# Shaping an antibody against a proteic killer suppression protein

Our target was a proteic killer suppression protein from Bacillota. The site of interest combined helical surface, neighbouring loops and a few strand residues, mixing hydrophobic side chains with charged ones.

The target sequence: MIVVIKNKKLEKIINDRNKLIRKYGPENAKLIIRRLNELKAADSLGIIVEYRIGRCHSLSGDLNGKYALDLDHPDRLIIKPVFEANTDFSKLDLYEVKEVIIEEVKDYHD

The starting antibody Fv, with its heavy and light variable domains: VH: EVQLVESGGGLVQPGGSLRLSCAASGYTFSKFAIHWVRQAPGKGLEWIGGIAPVDGSPIFSPKFKGRFTISADTSKNTAYLQMNSLRAEDTAVYYCARRVIDRPLDYWGQGTLVTVSS VL: DIQMTQSPSSLSASVGDRVTITCRASSSIYDSFLHWYQQKPGKAPKLLIYSASKLQSGVPSRFSGSRSGTDFTLTISSLQPEDFATYYCQQDYYPFTFGQGTKVEIK

The two are predicted to dock like this:
């Protein structure tokens, strides 16, 4: 599916191996690239969550409507689904989600 | 009202084949996965596999990969379990159940009995 | 594969008793992956608790779920006649696995 990085600063870090390692460390750098490749290869967000790729799960509270994939514990890759404008967000159909936004790397406990 | 109805169970000889159906109603079929779970007489629950009807790509327990196939027909709101090379240990009640991605198997059918014996 | 080990395999209890059933995961899982089902004889399983501690719609508040480390617990605070059943935990990281079940019988 289509994977978009939230902003130019994060995009520059992710696309430069040395910056990525410097910012997040070598294990997180490896796992971030793996998660990006897994997301790009999947047909939809529904497949990612159904197969628990990266132990993907929905978030709550301030991160409601977003999803986490595992990085090097305790860090997570936070992603946001992109819906078509006429989609009822309260009736999530993740099999129709064909695009996600990479938002941040965060220390998040479920 | 959400309903799942299994059918196609019965008596079959070892080495035989059988196709089970799971007819779904009361919800938008394409928005949920359908999973198959079996229970041998007096035994616990065993996950077989599932399918997301939109993508048509099944997922299987490693134990059943190669002998069983899972498919869905969205025009009929029906999922299928094709069982081949059946053995006596495949004797069980076979359930289909609906899966919401952030929640587990929330609605189950009442099951269909498959008996594999000579 | 993640194995789910339930204890006890069976128990006998009286109406009004507090009942505790434990399910141990062989490796760490998120709460959102752990679910509890009730099954009465001759019937399909019914979802009780999802994501370790969340009650399914229509499930009485005497049912609760919690966790400590890799141990997940289903508690019935005051057992009712309709609660005599077999209880299963299930985890939904691939491949999906169930605990072997805990039969709750009348004393």

All structures and binding effects described here were computed, and none was measured. Residues were numbered sequentially along each chain, without an antibody numbering scheme. Each variant was built on and compared with the best design so far, which I'll call the reference. The first reference was the starting antibody, which could not be placed reliably on the target.

## The binding loops of both chains

The first variant combined heavy K31R + light D92M + light F96K, and predicted binding was weaker. Together these substitutions kept a positive charge in CDR-H1 and made CDR-L3 more positive. Neither antibody had a dependable pose, so contacts could not explain the result.

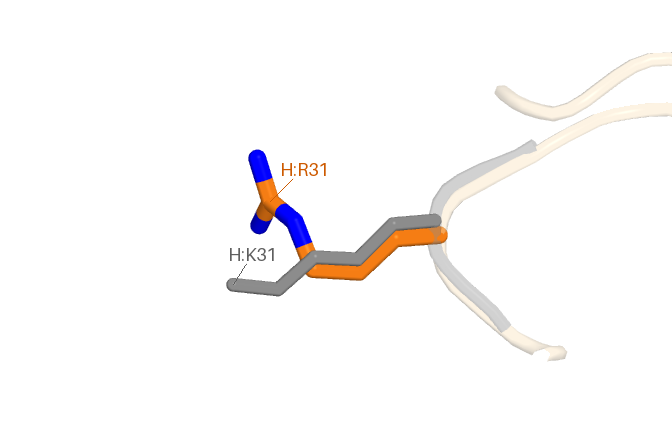
Heavy K31R, with the old binder laid onto the new pose, the old side chain gray and the new one orange; target residues, blue in close-ups, were too distant to draw. Each close-up shows one of several predicted models, with close polar atoms joined by dashes; the text goes by what most predictions agree on, which may be fewer bonds.

Heavy K31N + D55L + I101R also weakened predicted binding. It removed a charge from each of CDR-H1 and CDR-H2 and put one at a hydrophobic position in CDR-H3. The placement stayed uncertain, and no single substitution could be blamed.

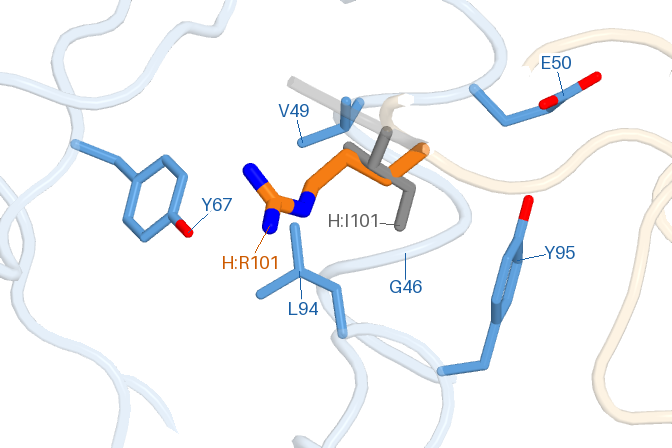
Heavy I101R with target Gly46, Val49, Glu50, Tyr67, Leu94 and Tyr95.

With light F33L alone, predicted binding fell below the reference. Leucine kept this CDR-L1 position hydrophobic but gave up the flat ring. Perhaps the ring mattered, though there were no trustworthy contacts to compare.

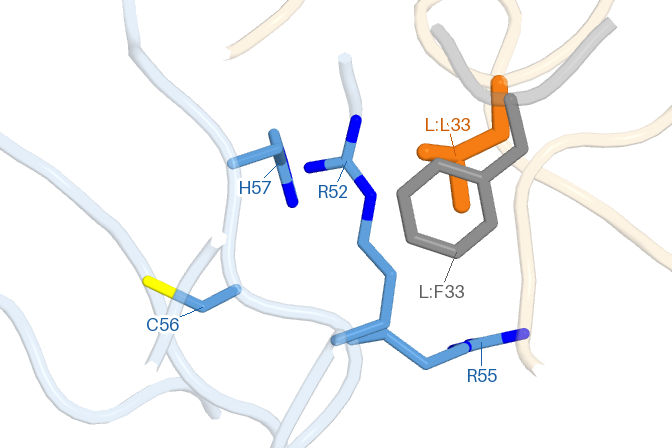
Light F33L with target Arg52, Arg55, Cys56 and His57.

Next came heavy I59D + R99N + I101M, which was predicted to bind more weakly. CDR-H2 gained an acid, while CDR-H3 lost a positive charge and traded a branched side chain for a flexible one. No settled binding mode emerged to show why.

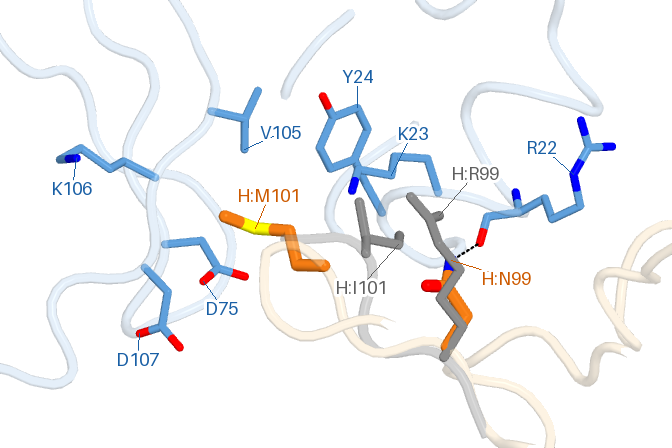
Heavy I101M + R99N with target Arg22, Lys23, Tyr24, Asp75 and Asp107, the old binder laid onto the new pose.

Light I29R gave weaker predicted binding. A hydrophobic residue at this point in CDR-L1 often supports the loop from beneath, so arginine may have disturbed its shape. That was an inference from general antibody structure, since the pose remained doubtful.

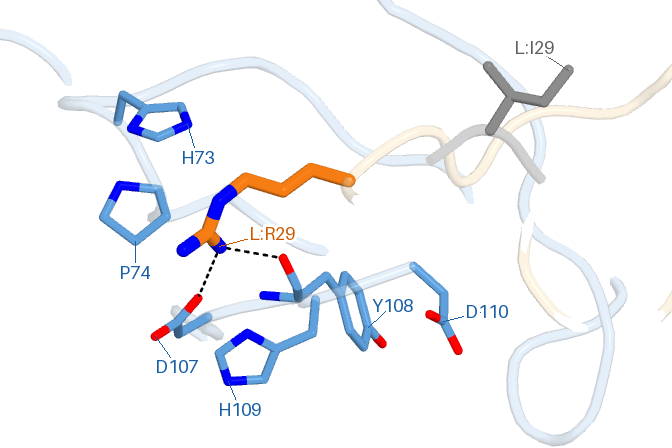
Light I29R with target His73, Pro74 and Asp107 through Asp110, the old binder laid onto the new pose.

For heavy D55E + heavy D102N + light F96L, the prediction was again weaker binding. This variant lengthened an acid in CDR-H2, neutralized one in CDR-H3 and removed a ring from CDR-L3. Its contacts were too uncertain to interpret.

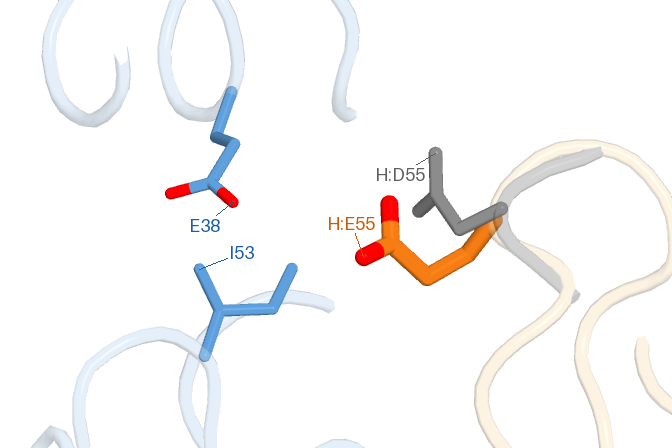
Heavy D55E with target Glu38 and Ile53, the old binder laid onto the new pose.

Heavy K31N + heavy I101L + light D92T lowered predicted binding too. Two charged side chains became neutral and polar, and a hydrophobic one changed its branching. Without a credible pose, the cause stayed open.

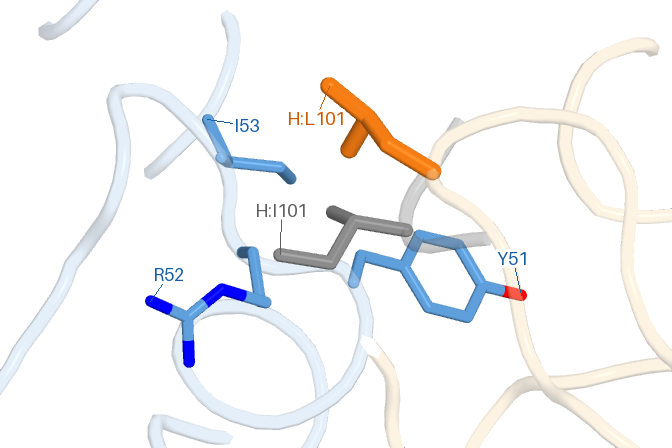
Heavy I101L with target Tyr51, Arg52 and Ile53, the old binder laid onto the new pose.

The single substitution light Y30F left predicted binding weaker. Only a hydroxyl was removed from CDR-L1, which suggested a use for that polar group, although no partner could be assigned to it in this comparison.

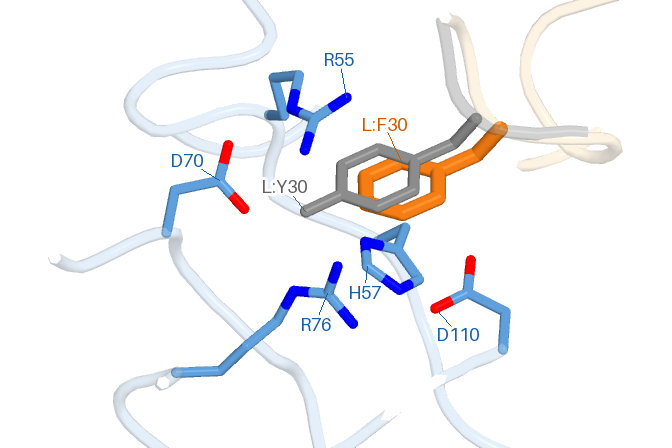
Light Y30F with target Arg55, His57, Asp70, Arg76 and Asp110.

Heavy V54E + P58V + I101V was modelled as a weaker binder. CDR-H2 gained a charge and lost a backbone-restraining proline, and the CDR-H3 side chain became smaller. The antibody's position was still unresolved, so I can offer no explanation from contacts.

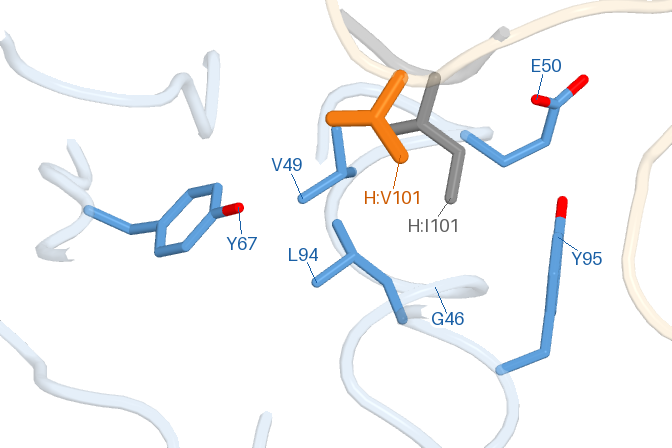
Heavy I101V with target Gly46, Val49, Glu50, Tyr67, Leu94 and Tyr95.

After light D92P, predicted binding was weaker. Proline removed both a negative charge and a backbone hydrogen-bond donor from CDR-L3. Either might have mattered, and the uncertain pose could not distinguish them.

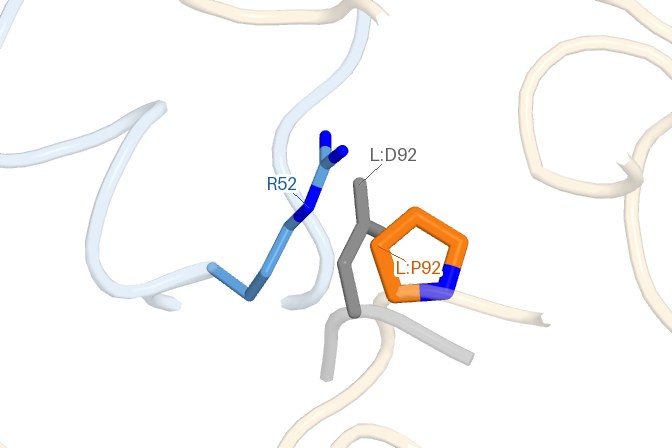
Light D92P with target Arg52.

Heavy R99E + light S32H + light F96Y came out with weaker predicted binding. It reversed a charge in CDR-H3 and enlarged two light-chain side chains, again without interpretable contacts. The starting antibody therefore remained the reference.

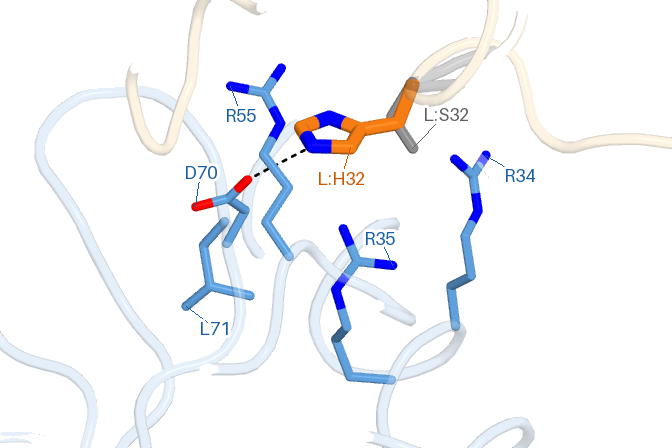
Light S32H with target Arg34, Arg35, Arg55, Asp70 and Leu71, the old binder laid onto the new pose.

## CDR-H3 and CDR-L3

With heavy D102E, predicted binding was stronger. Where the reference had no reliable placement, this variant had a defined one. Heavy Glu102, in CDR-H3, lay against target Val49 and Ser58 and formed hydrogen bonds to both the backbone and the side chain of that serine.

Why should one methylene matter? Glutamate carries the same charge as aspartate but holds it farther out, and the extra reach plausibly let the carboxylate meet the target loop. The variant became the reference.

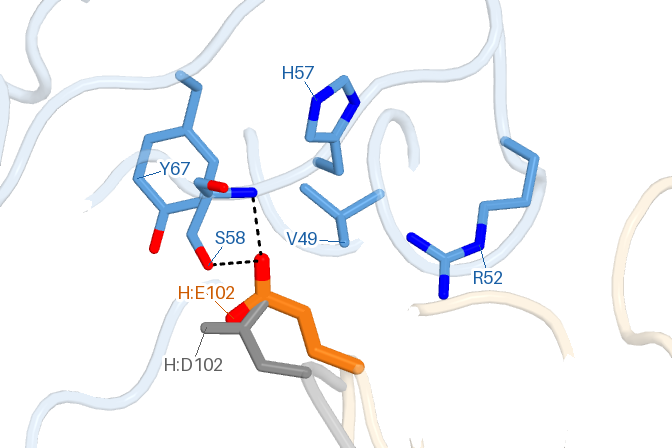
Heavy D102E with target Val49, Arg52, His57, Ser58 and Tyr67.

On that background, light Y94M strengthened predicted binding. The CDR-L3 tyrosine had made no consistent contact with the target, whereas methionine rested against target Tyr51. Elsewhere, heavy Arg99 gained a hydrogen bond to the backbone of target Glu50. A flexible, sulfur-containing side chain can adapt to an aromatic surface, and it may have let the neighbouring loops settle as well. This substitution was carried forward with heavy D102E.

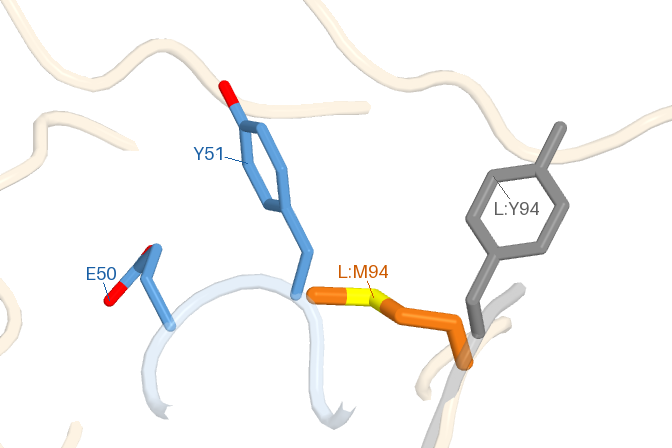
Light Y94M with target Glu50 and Tyr51.

## The target's helical surface and adjoining loops

Heavy A52F + heavy D55M + light F33N made predicted binding much weaker. In the reference, heavy Ala52 touched target Tyr95, heavy Asp55 lay against target Ile47 near the like-charged Asp43, and light Phe33 rested on target Arg52 and Arg55. The variant could no longer be positioned with confidence.

Phenylalanine may have crowded CDR-H2, and asparagine may have been a poor replacement for a ring beside two arginines. Any relief of charge repulsion was evidently not enough, and the reference stayed as it was.

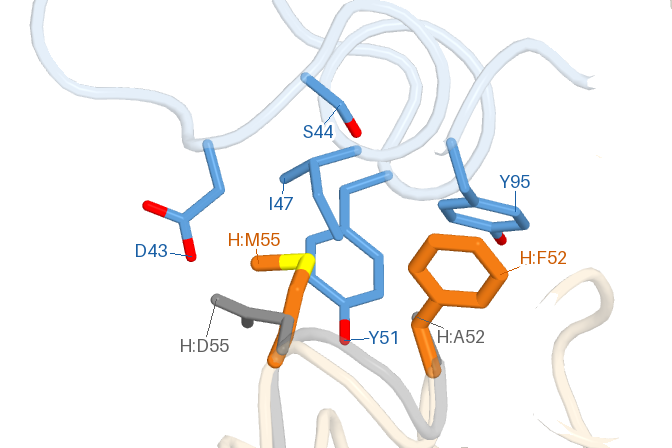
Heavy D55M + A52F with target Asp43, Ser44, Ile47, Tyr51 and Tyr95, the variant laid onto the earlier design's pose.

Heavy A52I + heavy I101F + light Y93A made predicted binding much stronger. Where alanine had reached only target Tyr95, heavy Ile52 also met Ile47, Glu50 and Tyr51, and its backbone hydrogen-bonded to Tyr51. Heavy Ile101 had contacted target Val49 and Leu94. Phenylalanine there covered Gly46, Leu94 and Tyr95, with a hydrogen bond from its backbone to target Glu50.

The light chain gave up contact: its Tyr93 had leaned on target Arg52 and Arg55, while alanine only grazed Arg52. Meanwhile, heavy Glu102 gained a salt bridge to that arginine. Fuller hydrophobic coverage of the helices was a reasonable explanation, but no substitution was tested alone. All three entered the reference.

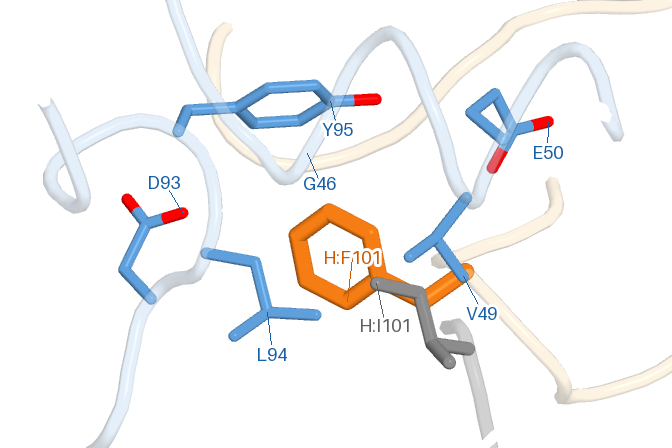
Heavy I101F with target Gly46, Val49, Glu50, Asp93, Leu94 and Tyr95.

Light S32N followed, and predicted binding was weaker. The backbone of light Ser32 had hydrogen-bonded to target Arg52, whereas asparagine merely brushed Arg52 and His57. Light Met94 picked up contact with target Arg52, but heavy Glu102 lost its salt bridge to it. The larger side chain seemed to disturb the arrangement around this arginine, so serine's small size may have been useful. Serine stayed in the reference.

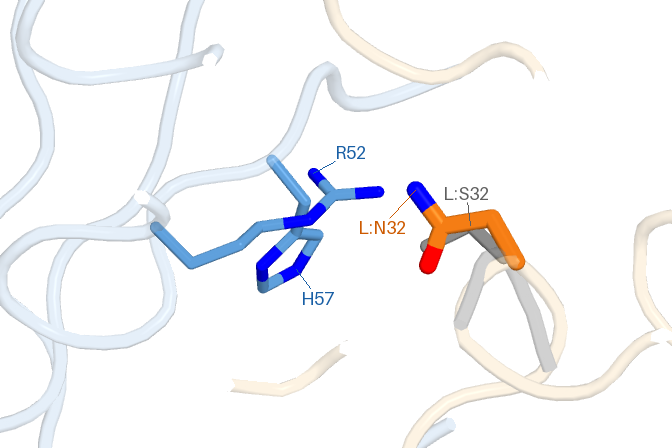
Light S32N with target Arg52 and His57.

For heavy I52F + D55Q + I59D, all in CDR-H2, predicted binding was far weaker. Heavy Phe52 retained only target Tyr95, losing isoleucine's contacts with Ile47, Glu50 and Tyr51 and the backbone hydrogen bond. Heavy Gln55 still met target Ile47, now without the repulsion from Asp43. Heavy Asp59 stayed against target Tyr51, but offered it a charge in place of a hydrocarbon.

Both variants containing heavy Phe52 had now fared badly. That suggested a poor fit for the ring, although each carried other substitutions. Nothing from this variant was kept.

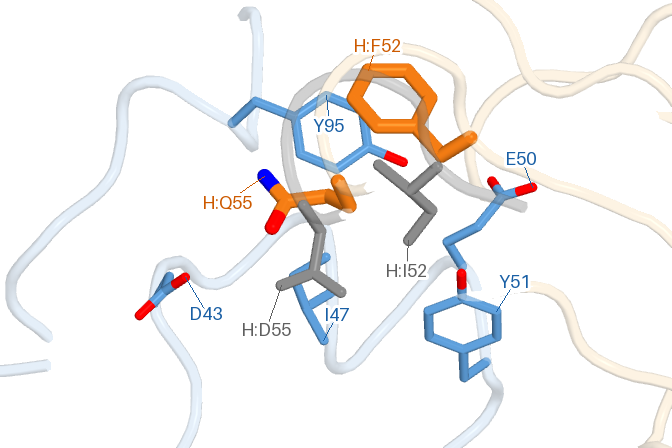
Heavy I52F + D55Q with target Asp43, Ile47, Glu50, Tyr51 and Tyr95.

Heavy K31R + D55A + V100Y yielded stronger predicted binding. In CDR-H1, lysine had only skimmed target Asp93 and Tyr95. Heavy Arg31 lay along target Lys91 and Asp93, hydrogen-bonding to the backbone of the first and forming a salt bridge with the second. In CDR-H3, valine had scarcely reached target Glu50, while heavy Tyr100 hydrogen-bonded to the backbone of target Leu92. Heavy Ala55 removed the acid near target Asp43 but kept little contact with Ile47, and heavy Glu102 lost its packing against target His57.

The new polar contacts and reduced repulsion plausibly outweighed those losses, and all three substitutions were retained. Recall that heavy K31R had also appeared in the first variant, where predicted binding fell, so its own contribution was never isolated.

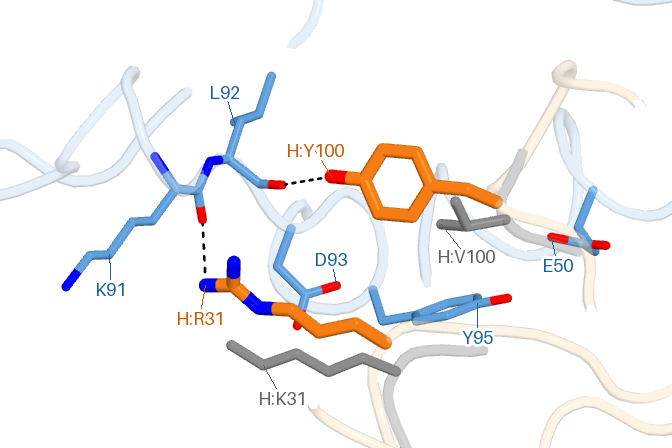
Heavy K31R + V100Y with target Glu50, Lys91, Leu92, Asp93 and Tyr95.

## The whole interface

That last variant was the best overall, with a confident modelled interface and far stronger predicted binding than the start. It carried heavy K31R + A52I + D55A + V100Y + I101F + D102E and light Y93A + Y94M.

The final sequence: VH: EVQLVESGGGLVQPGGSLRLSCAASGYTFSRFAIHWVRQAPGKGLEWIGGIIPVAGSPIFSPKFKGRFTISADTSKNTAYLQMNSLRAEDTAVYYCARRYFERPLDYWGQGTLVTVSS VL: DIQMTQSPSSLSASVGDRVTITCRASSSIYDSFLHWYQQKPGKAPKLLIYSASKLQSGVPSRFSGSRSGTDFTLTISSLQPEDFATYYCQQDAMPFTFGQGTKVEIK

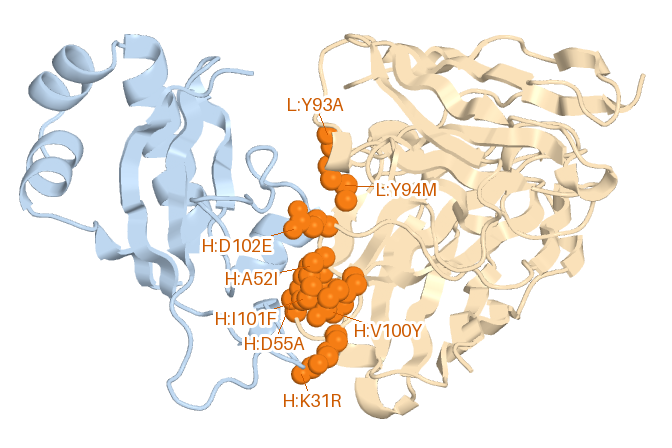
The final complex, with the target pale blue, the binder pale orange and the side chains that differed from the start as orange spheres.

So what did this target want? Over its helices, the predictions favored hydrophobic side chains of particular shapes: branched isoleucine at heavy 52 against target Ile47, Tyr51 and Tyr95, a ring at heavy 101 against Leu94 and Tyr95, and light Met94 with heavy Ile59 beside Tyr51.

Around that patch, they favored polar groups with enough reach. The clearest case was glutamate at heavy 102, which engaged target Ser58 and Arg52. Arginine at heavy 31 and tyrosine at heavy 100, supported only as part of a combination, met the target loop from Lys91 to Asp93.

They also favored keeping several original light-chain residues. In the final model, small Ser32, aromatic Phe33 and acidic Asp92 surrounded target Arg52. Light Tyr30 hydrogen-bonded to target Asp70 and Arg76, which offered a likely reason to keep its hydroxyl.

The predictions argued against disturbing those residues or placing arginine at light 29. More tentatively, because the evidence came from combined substitutions, they disfavored phenylalanine at heavy 52, an acid at heavy 59 against target Tyr51, and an acid at heavy 55 beside target Asp43.